The binder covers a mostly helical face of an HPt domain-containing protein from Roseivivax, where exposed leucines and other nonpolar side chains lie among acidic and polar ones. It is an 82-residue minibinder that meets this face with two helices.

Target sequence: MIDTKRISELRAELGSECFAEVAALFMADLESALGTIDPARADAVAQFHLVKGLALNLGFRDFAQLCSRIEAKDASAEDINALNRLYSTSKDALVPYLRSGDEGA

Starting binder: SEERERRKLEEDIEDMQKFLEQLLKRLQQLLDLYKRFVKRNGGKISEKVRETFFELFQTNMDFYQEILELLEEAEEKLRKAQ

All structures and effects described here come from computational prediction, judged at the interface, and none is measured. Each step mutates the parent, meaning the best design so far. Mutations are always in the binder, and target residues are labelled as such.

Step 1 is L30M, in helix 1, and as far as predicted binding goes, it is neutral. L30 only grazes target L25, while methionine reaches target F26. Nearby contacts reshuffle, with binder T52, for instance, moving from target L10 to L14, so the gains and losses may cancel.

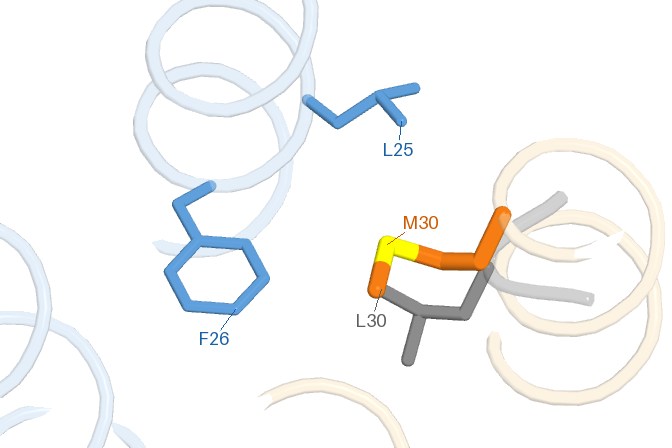
L30M beside target L25 and F26, with the old side chain in gray, the new one in orange and target residues in blue. The close-ups each come from a single predicted structure, whose polar contacts are dashed; the text follows the consensus of the predictions, so the two can differ.

Step 2 is Q22M, also in helix 1, and predicted binding holds. Glutamine just brushes target S32, whereas methionine rests against target D29 and L50. Binder K8 and E11 gain salt bridges, but binder D12, D15 and M16 lose their packing on the target's R41 to D43 loop. The parent stays.

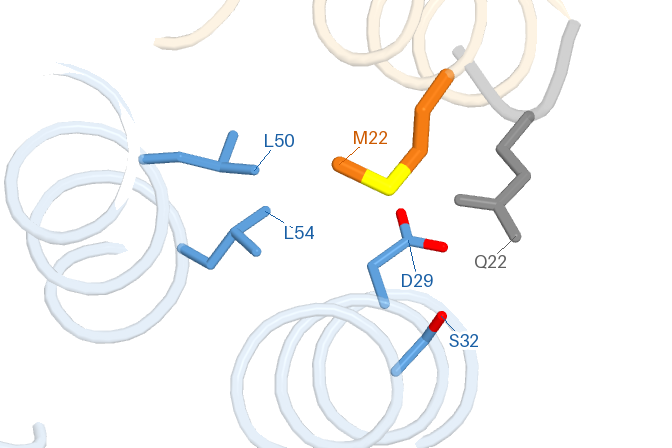
Q22M with target D29, S32, L50 and L54.

What L30V produces in step 3 is weaker predicted binding. Valine gives up even leucine's light touch on target L25. Since methionine is tolerated here, valine may be too short, or its branching near the backbone may suit the helix less well.

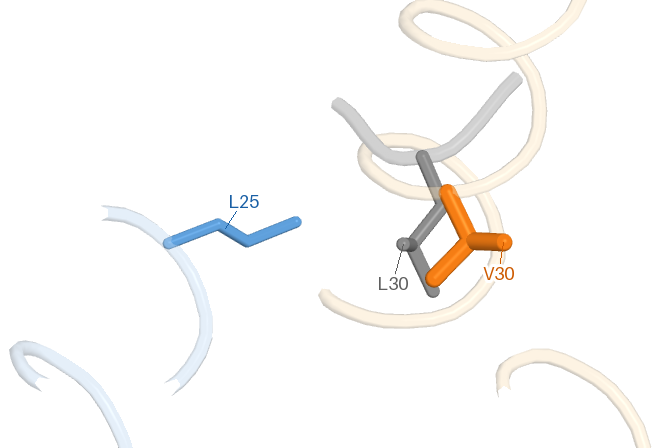
L30V next to target L25.

The R40P variant in step 4 is a weaker binder than the parent in the prediction. R40 sits late in helix 1, lightly touching target C18 and E21, and with proline the complex cannot be modelled reliably. Proline lacks a backbone NH, so a disturbed helix is a plausible cause.

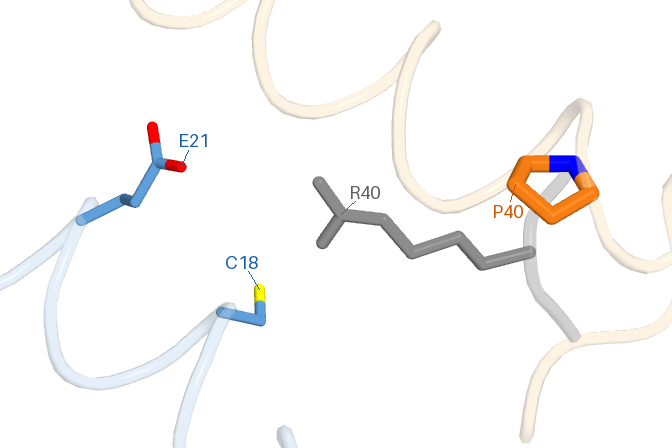
R40P near target C18 and E21.

Step 5, R26K+S46Y, is predicted to be detrimental. Binder R26 lies against target L25 and forms a salt bridge with D29, while S46, in the binder's loop, skims target E13. Lysine keeps the charge but lacks arginine's broad hydrogen-bonding head, and tyrosine adds bulk to the loop. The variant's placement is uncertain, and either change could be responsible.

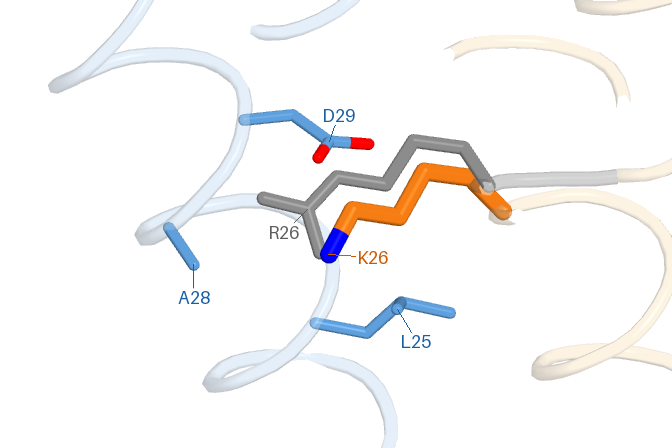
R26K with target L25, A28 and D29.

With F19Y+Q29M in step 6, predicted binding worsens. In helix 1, tyrosine keeps phenylalanine's contact with target Q47, adds a hydrogen bond to it and reaches target D43. Methionine sits on target L25 just as glutamine does. However, binder M16, T52 and E66 each lose packing, which may outweigh the new bond.

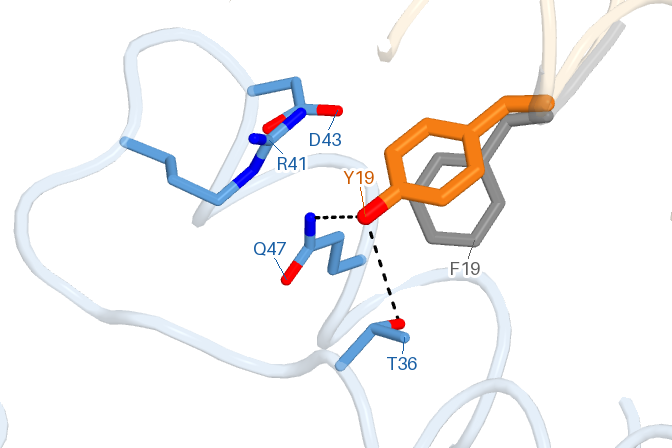
F19Y among target T36, R41, D43 and Q47.

In step 7, E66W leaves predicted binding unaltered. This helix 2 glutamate touches target A46 and hydrogen-bonds to H49. Tryptophan spreads over target V45, A46 and H49 but drops the bond, which looks like an even trade.

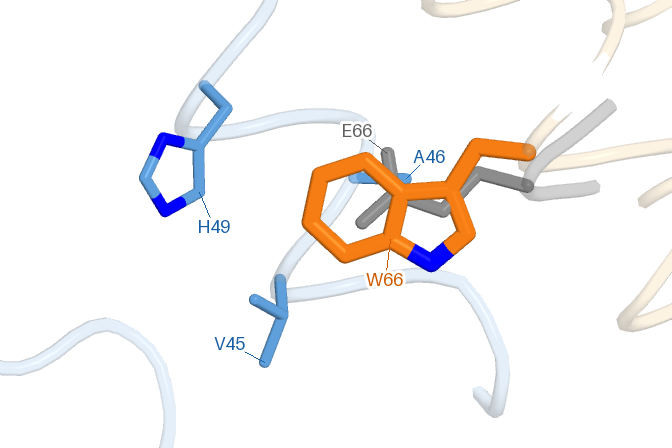
E66W against target V45, A46 and H49.

Step 8 makes L56E+N60T in helix 2, and the variant is expected to bind far more weakly than the parent. L56 leans on target F26, and N60 has no consistent partner. No dependable arrangement emerges for the mutant complex. Putting a carboxylate against a nonpolar ring is the likelier problem, although the two mutations are not separated.

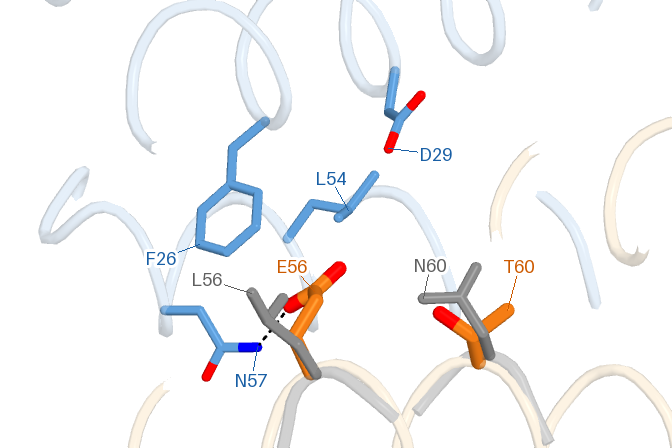
L56E+N60T with target F26, D29, L54 and N57.

Step 9, E55Q, is neutral for predicted binding. The helix 2 glutamate only brushes target N57, and glutamine makes no lasting contact, so this charge seems to matter little in this parent.

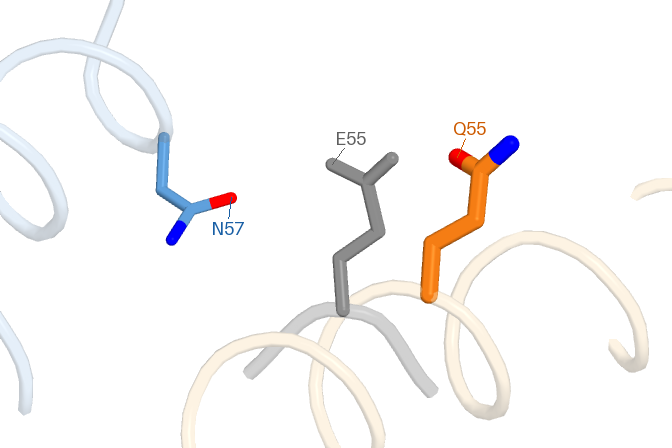
E55Q near target N57.

With F37I+K48H in step 10, modelled binding worsens. F37 in helix 1 covers target L14 and C18, and K48 in helix 2 lies along target E13. Both replacements have less reach, and histidine is usually uncharged. The model cannot place this variant with confidence, so the contacts do not show which change hurts.

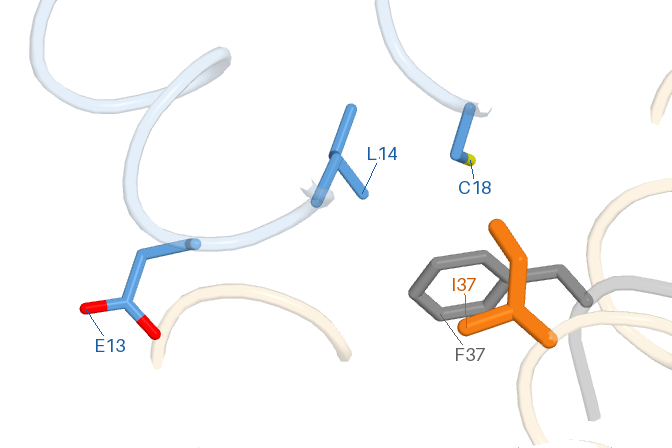
F37I with target E13, L14 and C18.

What Q22R+F63Y produces in step 11 is weaker predicted binding. Arginine turns the faint contact with target S32 into a hydrogen bond. In helix 2, tyrosine retains phenylalanine's packing on target L50, extends to H49 and G53, and hydrogen-bonds to their backbone. Binder E66 comes off target A46. The new polar groups may not repay the cost of shedding water, but the contacts alone do not explain the drop.

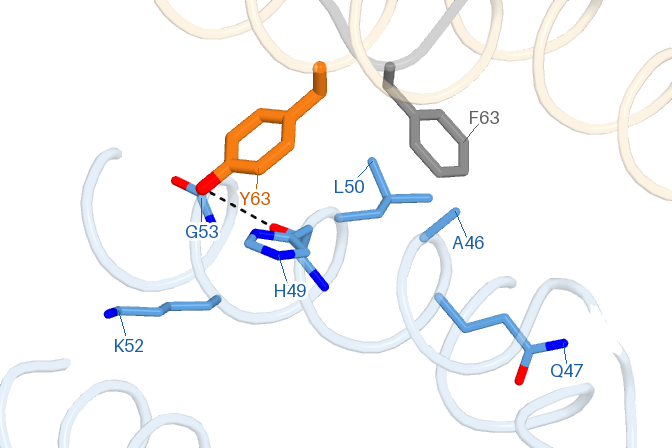
F63Y beside target A46, H49, L50 and G53.

The R40Y+K48R variant of step 12 is predicted to bind less well than the parent. Tyrosine removes a positive charge near target C18 and E21, while arginine preserves one beside target E13. The resulting complex is too uncertain to read, leaving the cause open.

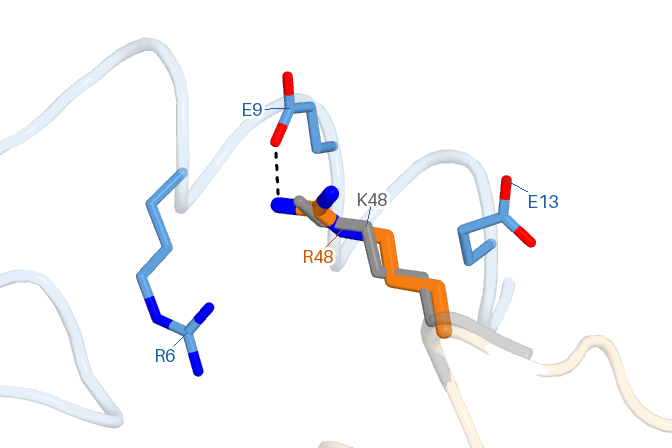
K48R with target R6, E9 and E13.

Step 13 is N60Y, and for predicted binding it is strongly beneficial. Where asparagine has no stable contact, tyrosine fits against target F26, L50 and L54, and it both touches and hydrogen-bonds to target D29. That suits a nonpolar patch with an acid at its edge: the ring can cover the patch while the hydroxyl meets the carboxylate. Binder D12, D15 and M16 lose packing on the target loop, apparently an affordable cost. N60Y is carried forward.

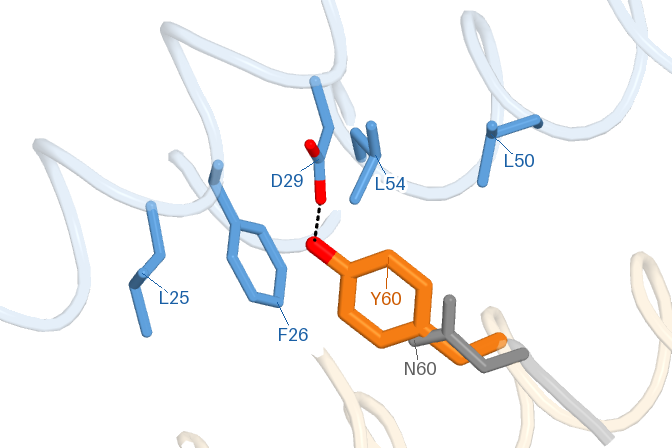
N60Y among target L25, F26, D29, L50 and L54.

With L56F+T59V in step 14, predicted binding improves. In this parent, L56 touches target V22, F26 and N57, and phenylalanine keeps those while reaching L14. Valine preserves threonine's packing on target G53 and L54 but gives up a hydrogen bond to N57. Binder T52 also comes off target L10. Fuller nonpolar coverage probably explains the gain, though neither mutation can claim it alone. Both join N60Y in the parent.

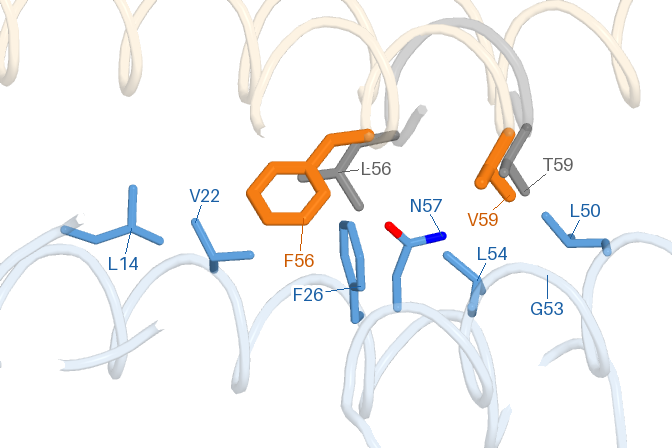
L56F+T59V with target L14, V22, F26, G53, L54 and N57.

What V49K+Y60M produces in step 15 is far weaker predicted binding. Lysine rests on target E13 as valine does, without gaining a salt bridge. The parent's Y60 spans target L25, F26, D29, L50 and L54, whereas methionine retains only F26 and cannot replace the hydrogen bond to D29. That loss is the likely cause, though V49K may contribute.

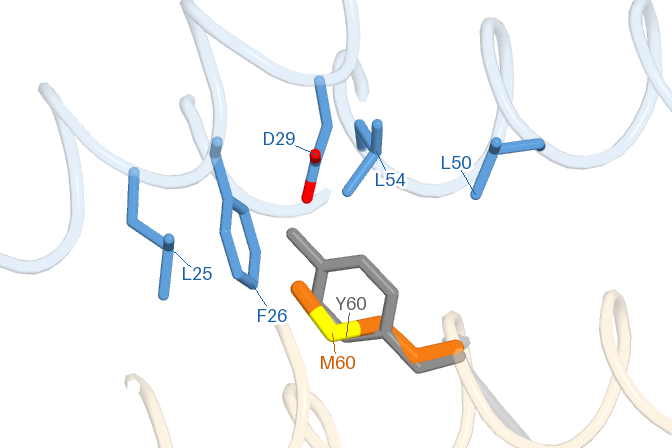
Y60M with target L25, F26, D29, L50 and L54.

The K8R+E14K variant in step 16 is no different from the parent in predicted binding. Both sites are early in helix 1. K8 grazes target A40 and arginine does not, while position 14 has no regular partner with either charge. They seem too peripheral to matter much.

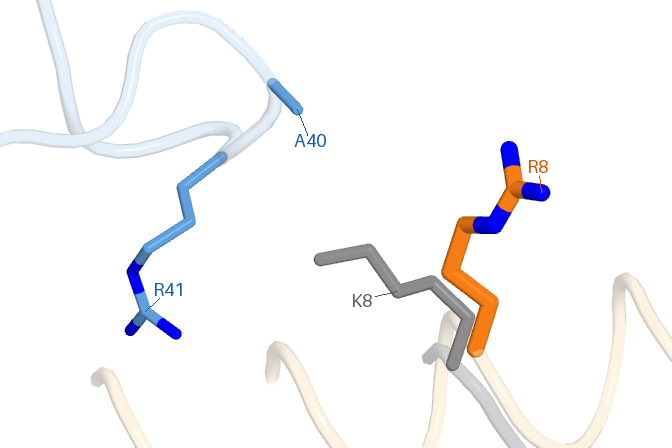
K8R near target A40 and R41.

Step 17 tries Q22M on the current parent, and its predicted effect is neutral. Neither glutamine nor methionine holds a target contact here. The packing on target D29 and L50 seen in step 2 is absent, perhaps because binder Y60 now occupies that surface.

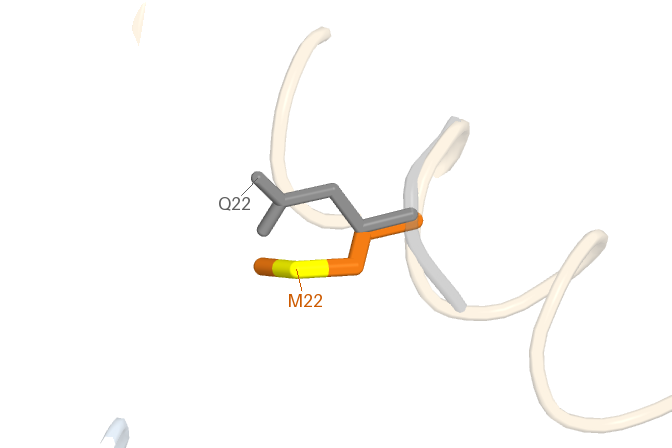
Q22M, with no target residue close enough to be drawn.

With Y60L+I67V in step 18, predicted binding worsens sharply. Leucine only skims target D29, L50 and L54, losing tyrosine's packing and hydrogen bond. Further along helix 2, I67 lightly touches target D43 and A46, and valine keeps only A46. Binder D12, D15 and M16 regain their packing on the target loop without making up the difference. Together with step 15, this suggests that being hydrophobic is not enough at position 60, although both tests include a second mutation.

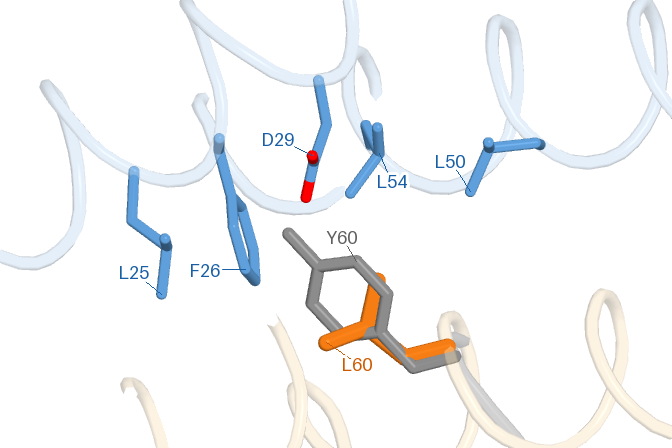
Y60L with target L25, F26, D29, L50 and L54.

In step 19, K48H leaves predicted binding unaltered. Lysine's salt bridge with target E13 becomes a histidine hydrogen bond, and the packing remains. This points toward F37I as the trouble in step 10, though the parent differs. K48H is not kept.

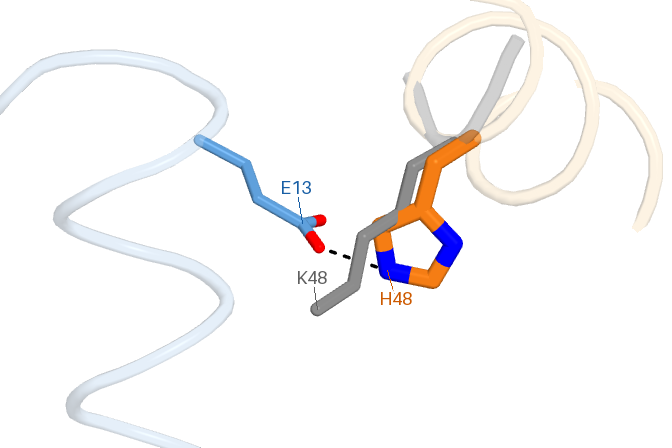
K48H beside target E13.

The best design overall is the step 14 variant, L56F+T59V+N60Y relative to the start. It is predicted to bind far better than the starting binder, with a confidently modelled interface.

Final sequence: SEERERRKLEEDIEDMQKFLEQLLKRLQQLLDLYKRFVKRNGGKISEKVRETFFEFFQVYMDFYQEILELLEEAEEKLRKAQ

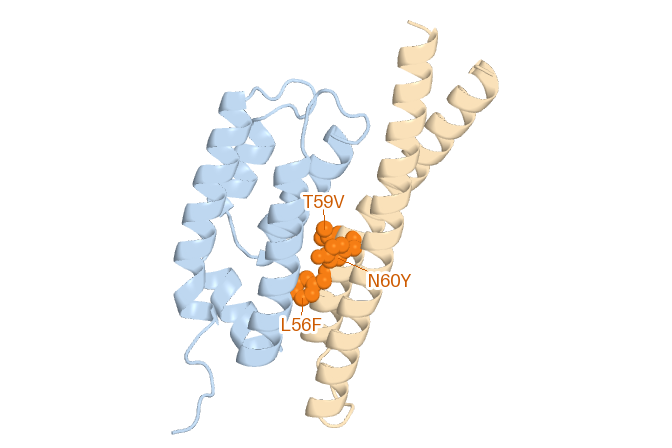
The whole final complex, with the target in pale blue, the binder in pale orange and the side chains that differ from the start as orange spheres.

For this target, the predictions favor large, well-fitted side chains on helix 2 over the nonpolar centre. The clearest preference is tyrosine at binder position 60, covering target L25, F26, L50 and L54 and hydrogen-bonding to D29. Next comes the pairing of F56, over target L14, V22 and F26, with V59, on target G53 and L54. Binder L33, F37, F53 and F63 extend this nonpolar contact.

Around it, the modelled interface pairs opposite charges: binder R26, R36, R40 and K48 meet target D29, E21, E17 and E13, while binder D15 and E55 meet target R41 and R6. Not all need be charged, since histidine serves at 48, and glutamine at 55 is neutral on the starting design.

The predictions argue against proline at binder position 40 and valine at 30 and, on the evidence of paired mutations, against an acid at 56 or an aliphatic replacement for Y60. Extra hydrogen bonds from positions 19, 22 and 63 bring no predicted gain in the pairs tried, so the modelled advantage seems to lie in filling the central patch while satisfying the acid at its edge.